# A minibinder against an actinomycete HD domain protein

The target was an HD domain-containing protein from Actinomycetes, and the sequence used may represent one domain of it. Its binding site spanned several helices and the loops between them, mixing hydrophobic patches with acidic side chains.

Target sequence: MVGDDAAILEAAAVLHDVGYAPNVVRTGFHPLDGALYLRSIEAPERLVHLVAHHSCAVREAQLRGLADQLAEFVDEESPIRDALWMCDLTTTPDGEPTSFQSRVEEIKQRYGPDDLVTAFIDAAAPDLSAAIDRTTARLREQVQPM

The starting design was a largely helical minibinder of 68 residues: NRIKLAKELFKLIAKGDWEKAKEKLLSNYGPNNPIFQWLIKFLEENKEAREFLFSKKFKELKKKYFPF

The two are predicted to dock like this:
Amino acid sequence: MVGDDAAILEAAAVLHDVGYAPNVVRTGFHPLDGALYLRSIEAPERLVHLVAHHSCAVREAQLRGLADQLAEFVDEESPIRDALWMCDLTTTPDGEPTSFQSRVEEIKQRYGPDDLVTAFIDAAAPDLSAAIDRTTARLREQVQPM
Amino acid sequence: NRIKLAKELFKLIAKGDWEKAKEKLLSNYGPNNPIFQWLIKFLEENKEAREFLFSKKFKELKKKYFPF
Repeated sequence: MVGDDAAILEAAAVLHDVGYAPNVVRTGFHPLDGALYLRSIEAPERLVHLVAHHSCAVREAQLRGLADQLAEFVDEESPIRDALWMCDLTTTPDGEPTSFQSRVEEIKQRYGPDDLVTAFIDAAAPDLSAAIDRTTARLREQVQPM
Repeated sequence: NRIKLAKELFKLIAKGDWEKAKEKLLSNYGPNNPIFQWLIKFLEENKEAREFLFSKKFKELKKKYFPF
């Protein structure tokens, strides 16, 4: 049943960064560019929306002046969306596990306090932490069956 | 566990191993899942996107840009 969201999380994990591909780039903001591309090829609608909003993209869109374009896509605010954010934020680019806090500290040290990247992380951190906390709590509920 | 599978896919993508990623999806969802069917068809038909996403060069570029 597609209602169990089977494979949609995994599909989003595979495709969330497609907006970086040279043949896909349009605005230079990869969540938006990926979503625009996937919509243009009639990808499953839920996948398009998950790619558009991955890892609190709305906060970065605001800083880039792209909020109106991103708002054409829906942030579903669901367990699957929270799980995608957590997986993205707790995995290094090399595919190794990390903590969200370690990832944030490394990024801010590398970019410095005045960079747009640091401003985005500061604005998004509460929302990113909340998505991770909700996912962690849901996993604990699954491990303790009645 | 869906989250465990997604995390494993992030690792396989970083390693550039599309064939193993496909194997993991097949073993967990079988050939009849419609989202999986679409995903596999898309990546097999869109070789440029597949090769980019699973490339070591993209991994290196991602480390230079914002890591989300």

All structures and binding effects described here were predicted by computation, and none was measured. Each mutant was made from the best design so far, called the template, and compared with it.

## The binder's tail, first helix and amino terminus

Changing Phe68 to Glu, at the tip of the binder's tail, left the ranking about the same. The ring had rested against the target's Ser55, Leu89, Ile107, Phe120, Ile121 and Leu128, whereas glutamate found no lasting partner. A charged group suits such an oily patch poorly, so the contacts did not explain why the edit was tolerated. The starting design remained the template.

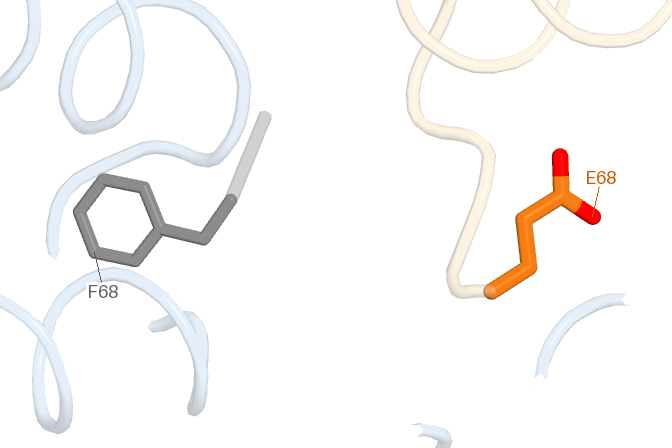
Phe68 to Glu, with the old binder overlaid on the new pose; old side chains are gray, new ones orange and target residues blue, though none is near enough to appear here. These views use one predicted model apiece and draw its polar contacts as dashes; the discussion ignores those that don't recur across predictions.

With Phe10 to Leu, in the first helix, the binder was more likely to bind, by the model. Leucine kept the ring's contacts with target Ala13, Cys87 and Thr91 but no longer reached His16 or Asp88. The smaller side chain may have let the helix settle better beside these polar residues: binder Ile3 and Leu9 gained contacts, although binder Lys7 lost its hydrogen bond to target Thr91. Leu10 was carried forward.

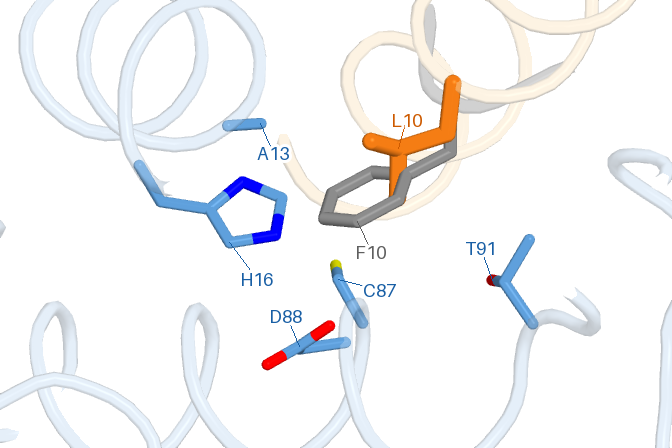
Phe10 to Leu, with target Ala13, His16, Cys87, Asp88 and Thr91.

A turn further along that helix, Ala14 to Leu ranked lower and was dropped. Alanine had touched target Asp94, and leucine extended the contact to Pro93 and Gly95 of the same loop. Touching more of the target brought no benefit, perhaps because the loop left little room for a bulky group.

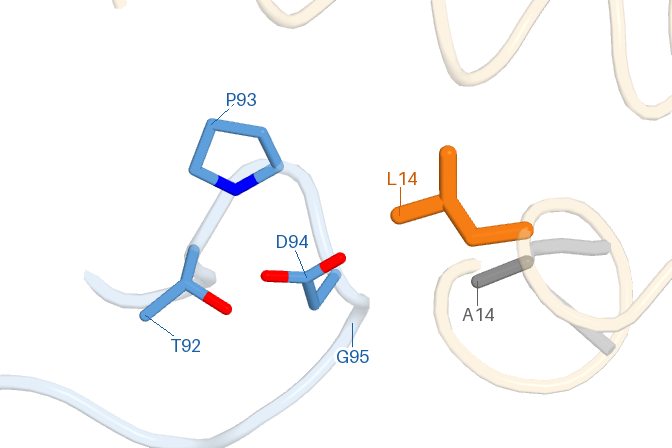
Ala14 to Leu, beside the target loop from Thr92 to Gly95.

At the binder's amino terminus, Asn1 to Met strengthened the modelled interaction. Asparagine had made no consistent contact, while methionine lay against target Pro79 and Ala83. Its flexible, nonpolar chain plausibly suited this small hydrophobic surface. The template now held Met1 and Leu10.

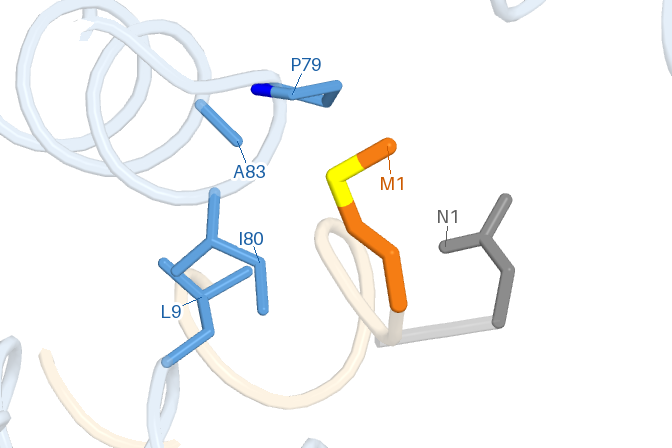
Asn1 to Met, with the old binder overlaid on the new pose, near target Leu9, Pro79, Ile80 and Ala83.

## Aromatic contacts from the third and fifth helices

Trp38 to Phe, in the binder's third helix, was expected neither to help nor to hurt. Both rings met target Ala43, Pro44 and Leu47, but phenylalanine exchanged the target's Leu15 for Leu38 and Ile41. This hydrophobic patch seemed able to accommodate either ring, and the template kept tryptophan.

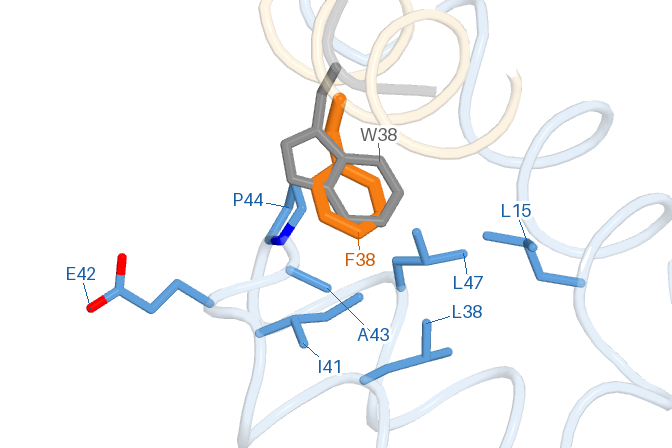
Trp38 to Phe, among target Leu15, Leu38, Ile41, Ala43, Pro44 and Leu47.

In the binder's fifth helix, Phe58 to Leu ranked level with the template and was not adopted. Leucine sat against target Asp17 and Tyr20, just as phenylalanine had. Facing a tyrosine apparently did not oblige this position to be aromatic.

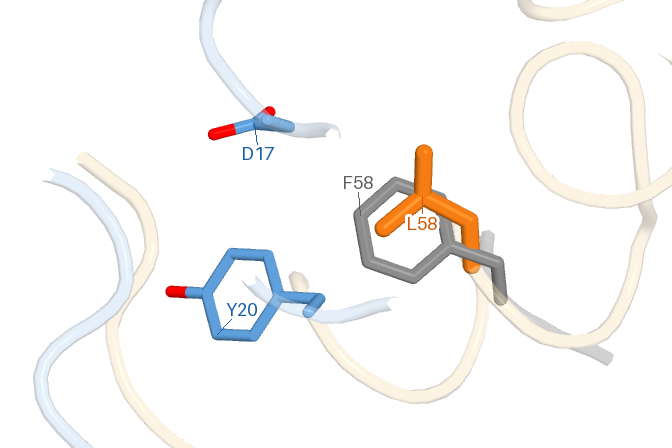
Phe58 to Leu, next to target Asp17 and Tyr20.

## Around the target's Asp94 loop

Ala14 to Asn, in the first helix, made the binder far less likely to bind, by the model. Asparagine kept the contact with target Asp94 and added a hydrogen bond to the backbone of Pro93. Elsewhere, binder Lys11 lost its salt bridge to target Glu96, and binder Phe68 its backbone hydrogen bond to target Tyr20. Fitting an amide here and stripping away its water may have cost more than the new bond repaid. Alanine stayed.

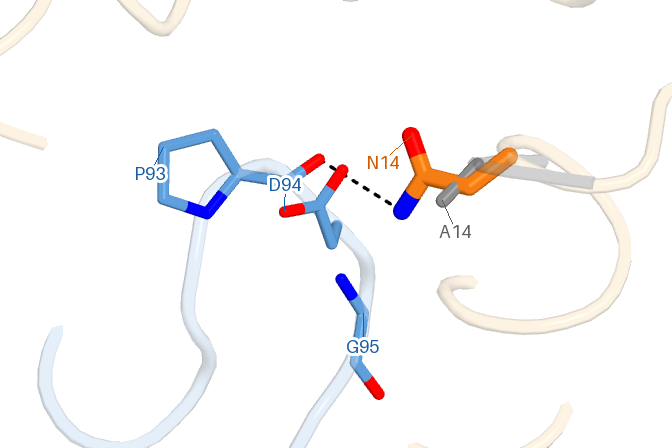
Ala14 to Asn, with target Pro93, Asp94 and Gly95.

The modelled interaction got weaker with Lys59 to Tyr, in the binder's fifth helix. Lysine had formed a salt bridge with target Asp94, whereas tyrosine only grazed the target's Asp17 and Pro93. The likely cost was the loss of a complementary charge, with little packing from the neutral ring in return. The template retained lysine.

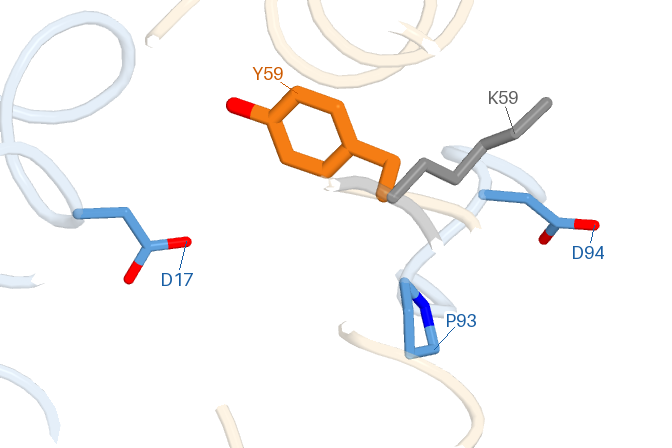
Lys59 to Tyr, with target Asp17, Pro93 and Asp94.

## The ends of the binder and its first helix

Phe66 to Val, in the binder's tail, made no appreciable difference to the ranking. Valine preserved the contact with target Tyr20 and the backbone hydrogen bonds to Arg110 and Tyr111. Bonds made through the main chain need no particular side chain, which may explain the tolerance. The template was unchanged.

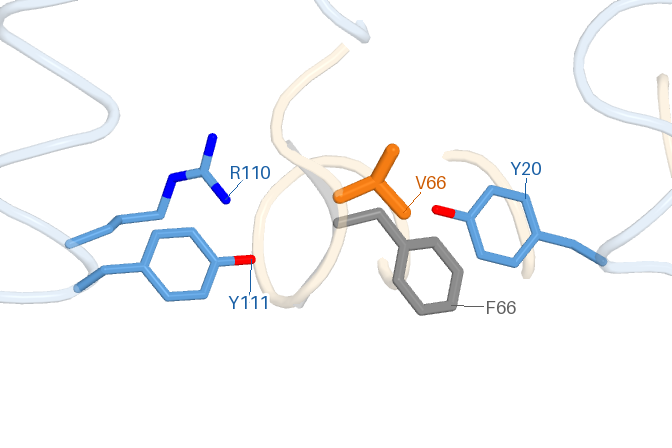
Phe66 to Val, near target Tyr20, Arg110 and Tyr111.

At the same position, Phe66 to Leu was about as likely to bind as the template, by the model, and was not kept. The contacts with target Tyr20, Arg110 and Tyr111 again survived. Together with valine, this suggested that the ring offered little beyond what a smaller hydrophobic group could supply.

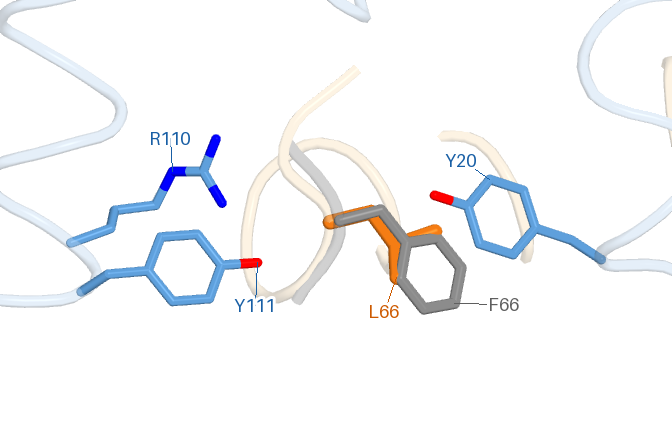
Phe66 to Leu, near target Tyr20, Arg110 and Tyr111.

Met1 to Phe, at the other end of the binder, was expected to hurt. The ring kept methionine's contacts with target Pro79 and Ala83 and added Leu9 and Ile80, but binder Ile3 lost touch with target Met86. A rigid ring may have displaced the neighbouring chain where methionine could bend to fit. Met1 remained.

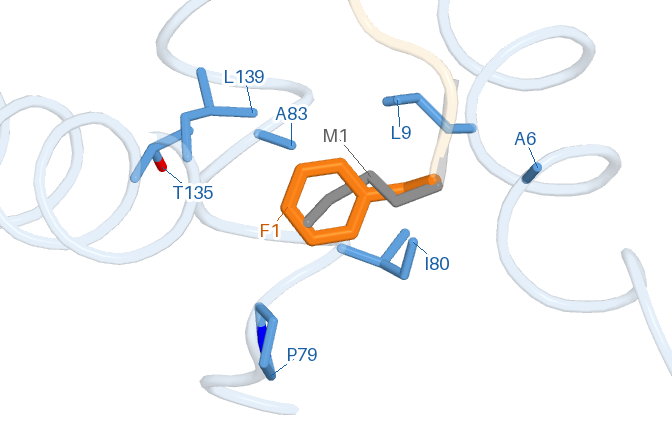
Met1 to Phe, with target residues including Leu9, Pro79, Ile80 and Ala83.

Reversing a charge in the binder's first helix, Lys11 to Glu, left the modelled interaction essentially unchanged. Lysine had touched target Gly95 and paired with Glu96, while glutamate lost the salt bridge and only brushed Gly95. Water competes for charged groups, so this ion pair may have been worth little. The edit was not carried forward.

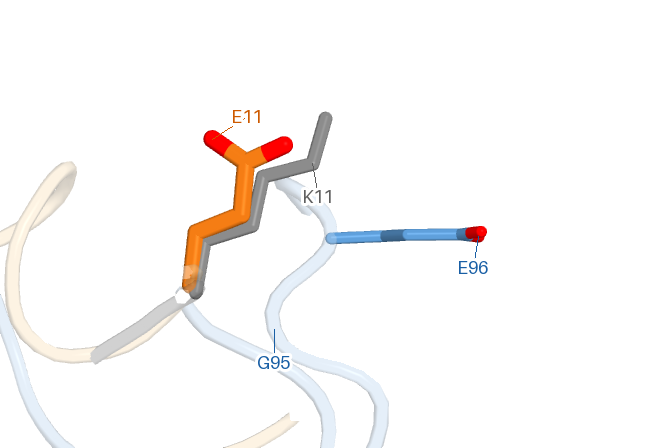
Lys11 to Glu, beside target Gly95 and Glu96.

Back at the tip of the tail, Phe68 to Leu ranked alongside the template and did not replace it. Leucine still reached target Leu89, Ile107 and Phe120 but gave up Ser55 and Ile121, and its backbone hydrogen bond moved from target Tyr20 to His30. Since glutamate had also been tolerated, the ranking seemed to depend little on this side chain.

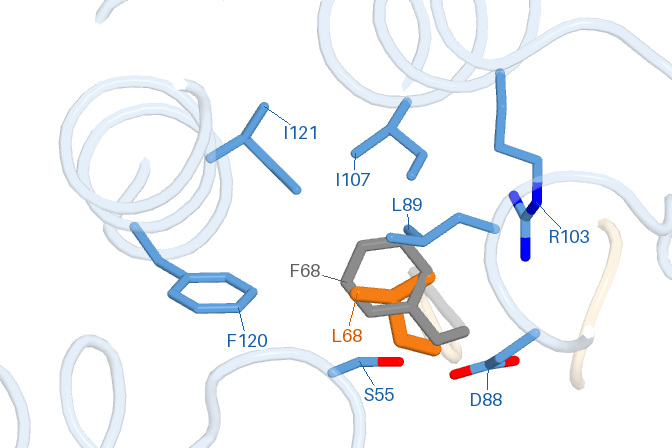
Phe68 to Leu, among target Ser55, Leu89, Ile107, Phe120 and Ile121.

Ala14 to Thr, in the binder's first helix, weakened the modelled interaction and was set aside. Threonine kept the contact with target Asp94, hydrogen-bonded to its backbone and also touched Gly95. Leucine, asparagine and threonine differ in chemistry but are all larger than alanine, so limited space was the simplest inference that fitted all three.

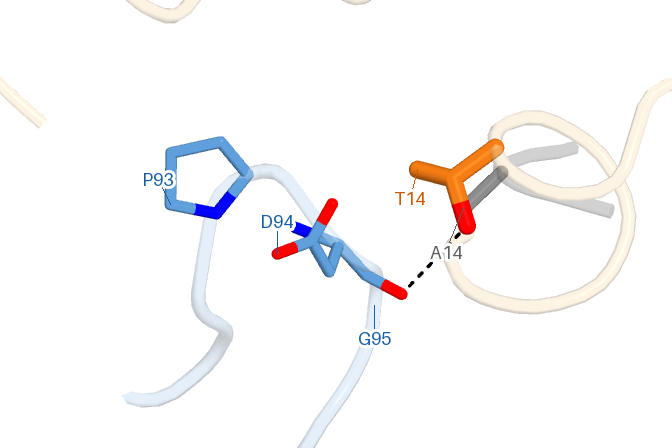
Ala14 to Thr, with target Pro93, Asp94 and Gly95.

## The target's first and last helices

In the binder's second helix, Tyr29 to Val had little effect on the ranking. Tyrosine had lain against target Ala6, Ala7 and Glu10 and hydrogen-bonded to that glutamate, while the shorter valine made no persistent contact. The contacts did not reveal why this loss cost so little. Tyrosine stayed in the template.

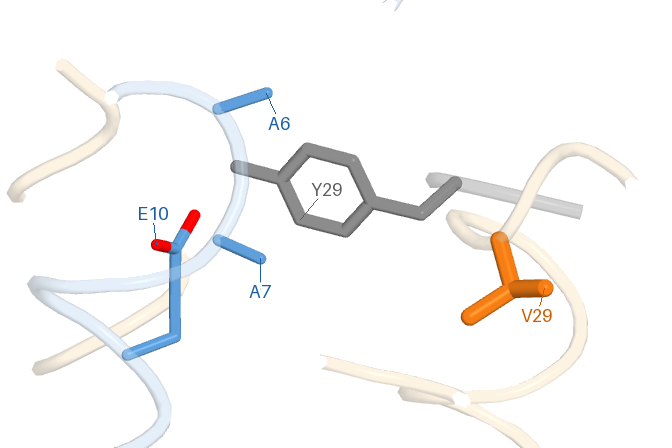
Tyr29 to Val, with target Ala6, Ala7 and Glu10.

The mutant with Phe36 to Ile, in the binder's third helix, ranked higher. Phenylalanine had only skimmed target Ala7, whereas isoleucine settled against both Ala7 and Glu10. Binder Ala6 traded its packing against target Glu10 for a backbone hydrogen bond, and binder Met1 reached target Arg138 and Gln142. The compact, branched side chain probably fitted the face of the target helix better than the flat ring. Ile36 joined the template.

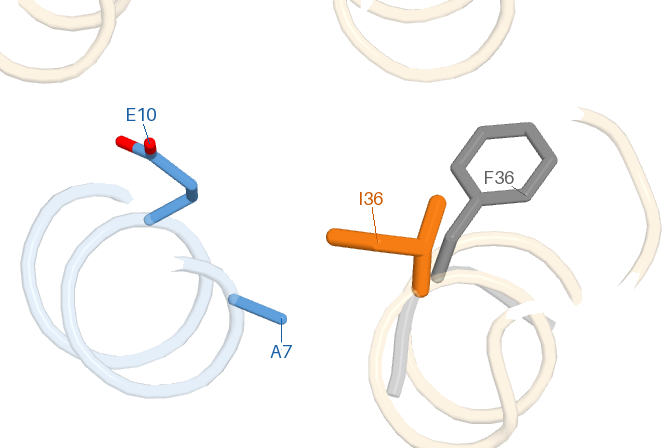
Phe36 to Ile, beside target Ala7 and Glu10.

Phe58 to Lys, in the fifth helix, left the binder about equally likely to bind, by the model. Lysine stayed against target Asp17 and formed a salt bridge with it, but gave up target Tyr20, which binder Leu61 now touched. The gains and losses may have cancelled, and Phe58 was retained.

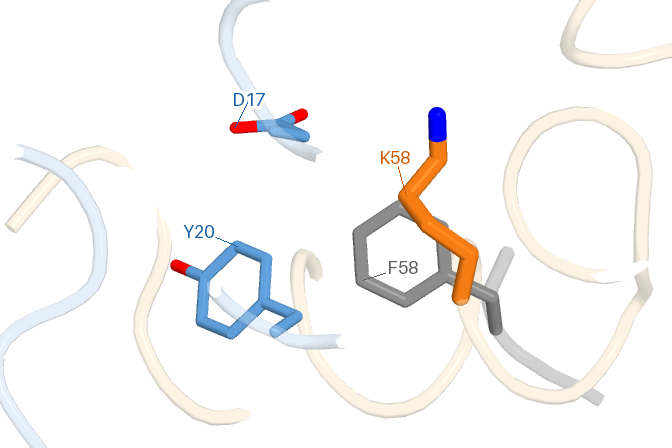
Phe58 to Lys, with target Asp17 and Tyr20.

Restoring the binder's original first residue, Met1 to Asn, ranked about the same as the template, which kept methionine. Asparagine touched target Leu139 in place of Pro79, Arg138 and Gln142, and binder Ile3 regained target Ala83. Methionine's earlier advantage therefore seemed to depend on context, since it was no longer evident with Ile36 present.

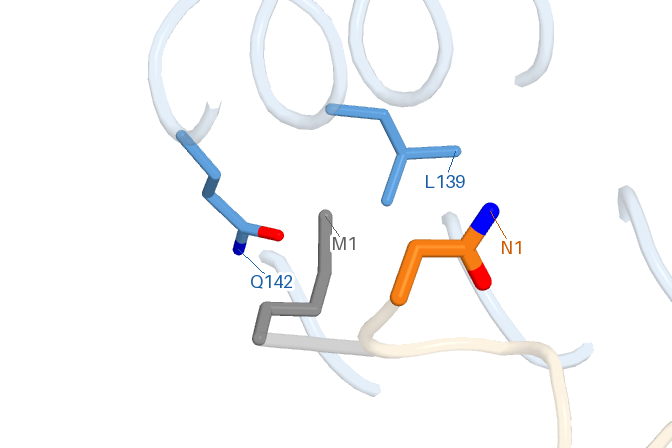
Met1 to Asn, with the old binder overlaid on the new pose, near target Leu139 and Gln142.

## The interface as a whole

The best design combined Asn1 to Met, Phe10 to Leu and Phe36 to Ile. It ranked far higher than the start, and its interface was predicted with confidence.

Final sequence: MRIKLAKELLKLIAKGDWEKAKEKLLSNYGPNNPIIQWLIKFLEENKEAREFLFSKKFKELKKKYFPF

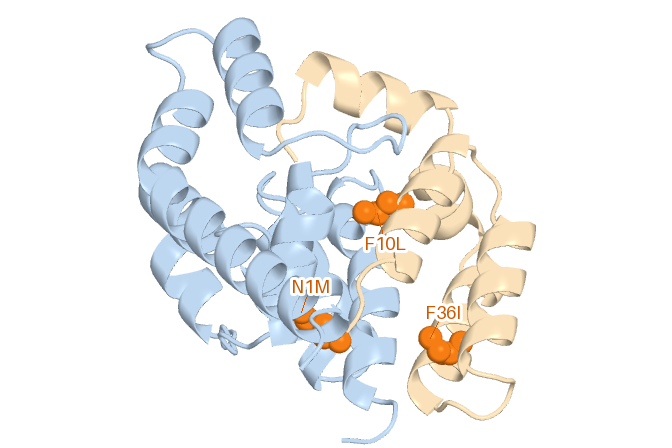
The final complex, with the target pale blue, the binder pale orange and side chains that differ from the start as orange spheres.

The predictions favored medium-sized aliphatic side chains against the target's first helix, with binder Leu10 beside target Ala13 and binder Ile36 beside target Ala7 and Glu10. At the target's Asp94 loop, they favored a small alanine at binder position 14 and a positively charged lysine at 59. Flexible methionine suited position 1, although asparagine did about as well in the final setting.

Binder Ile35, Leu39 and Phe42 covered hydrophobic target surface, and binder Lys62 and Lys63 paired with target Asp17 and Asp94, but none was edited, so their importance remained untested. Binder positions 11, 29, 38, 58, 66 and 68 tolerated the replacements tried. The choices to avoid, by the model, were a larger side chain at 14, even one offering a hydrogen bond, tyrosine in place of the charge at 59, and phenylalanine at 1, 10 or 36.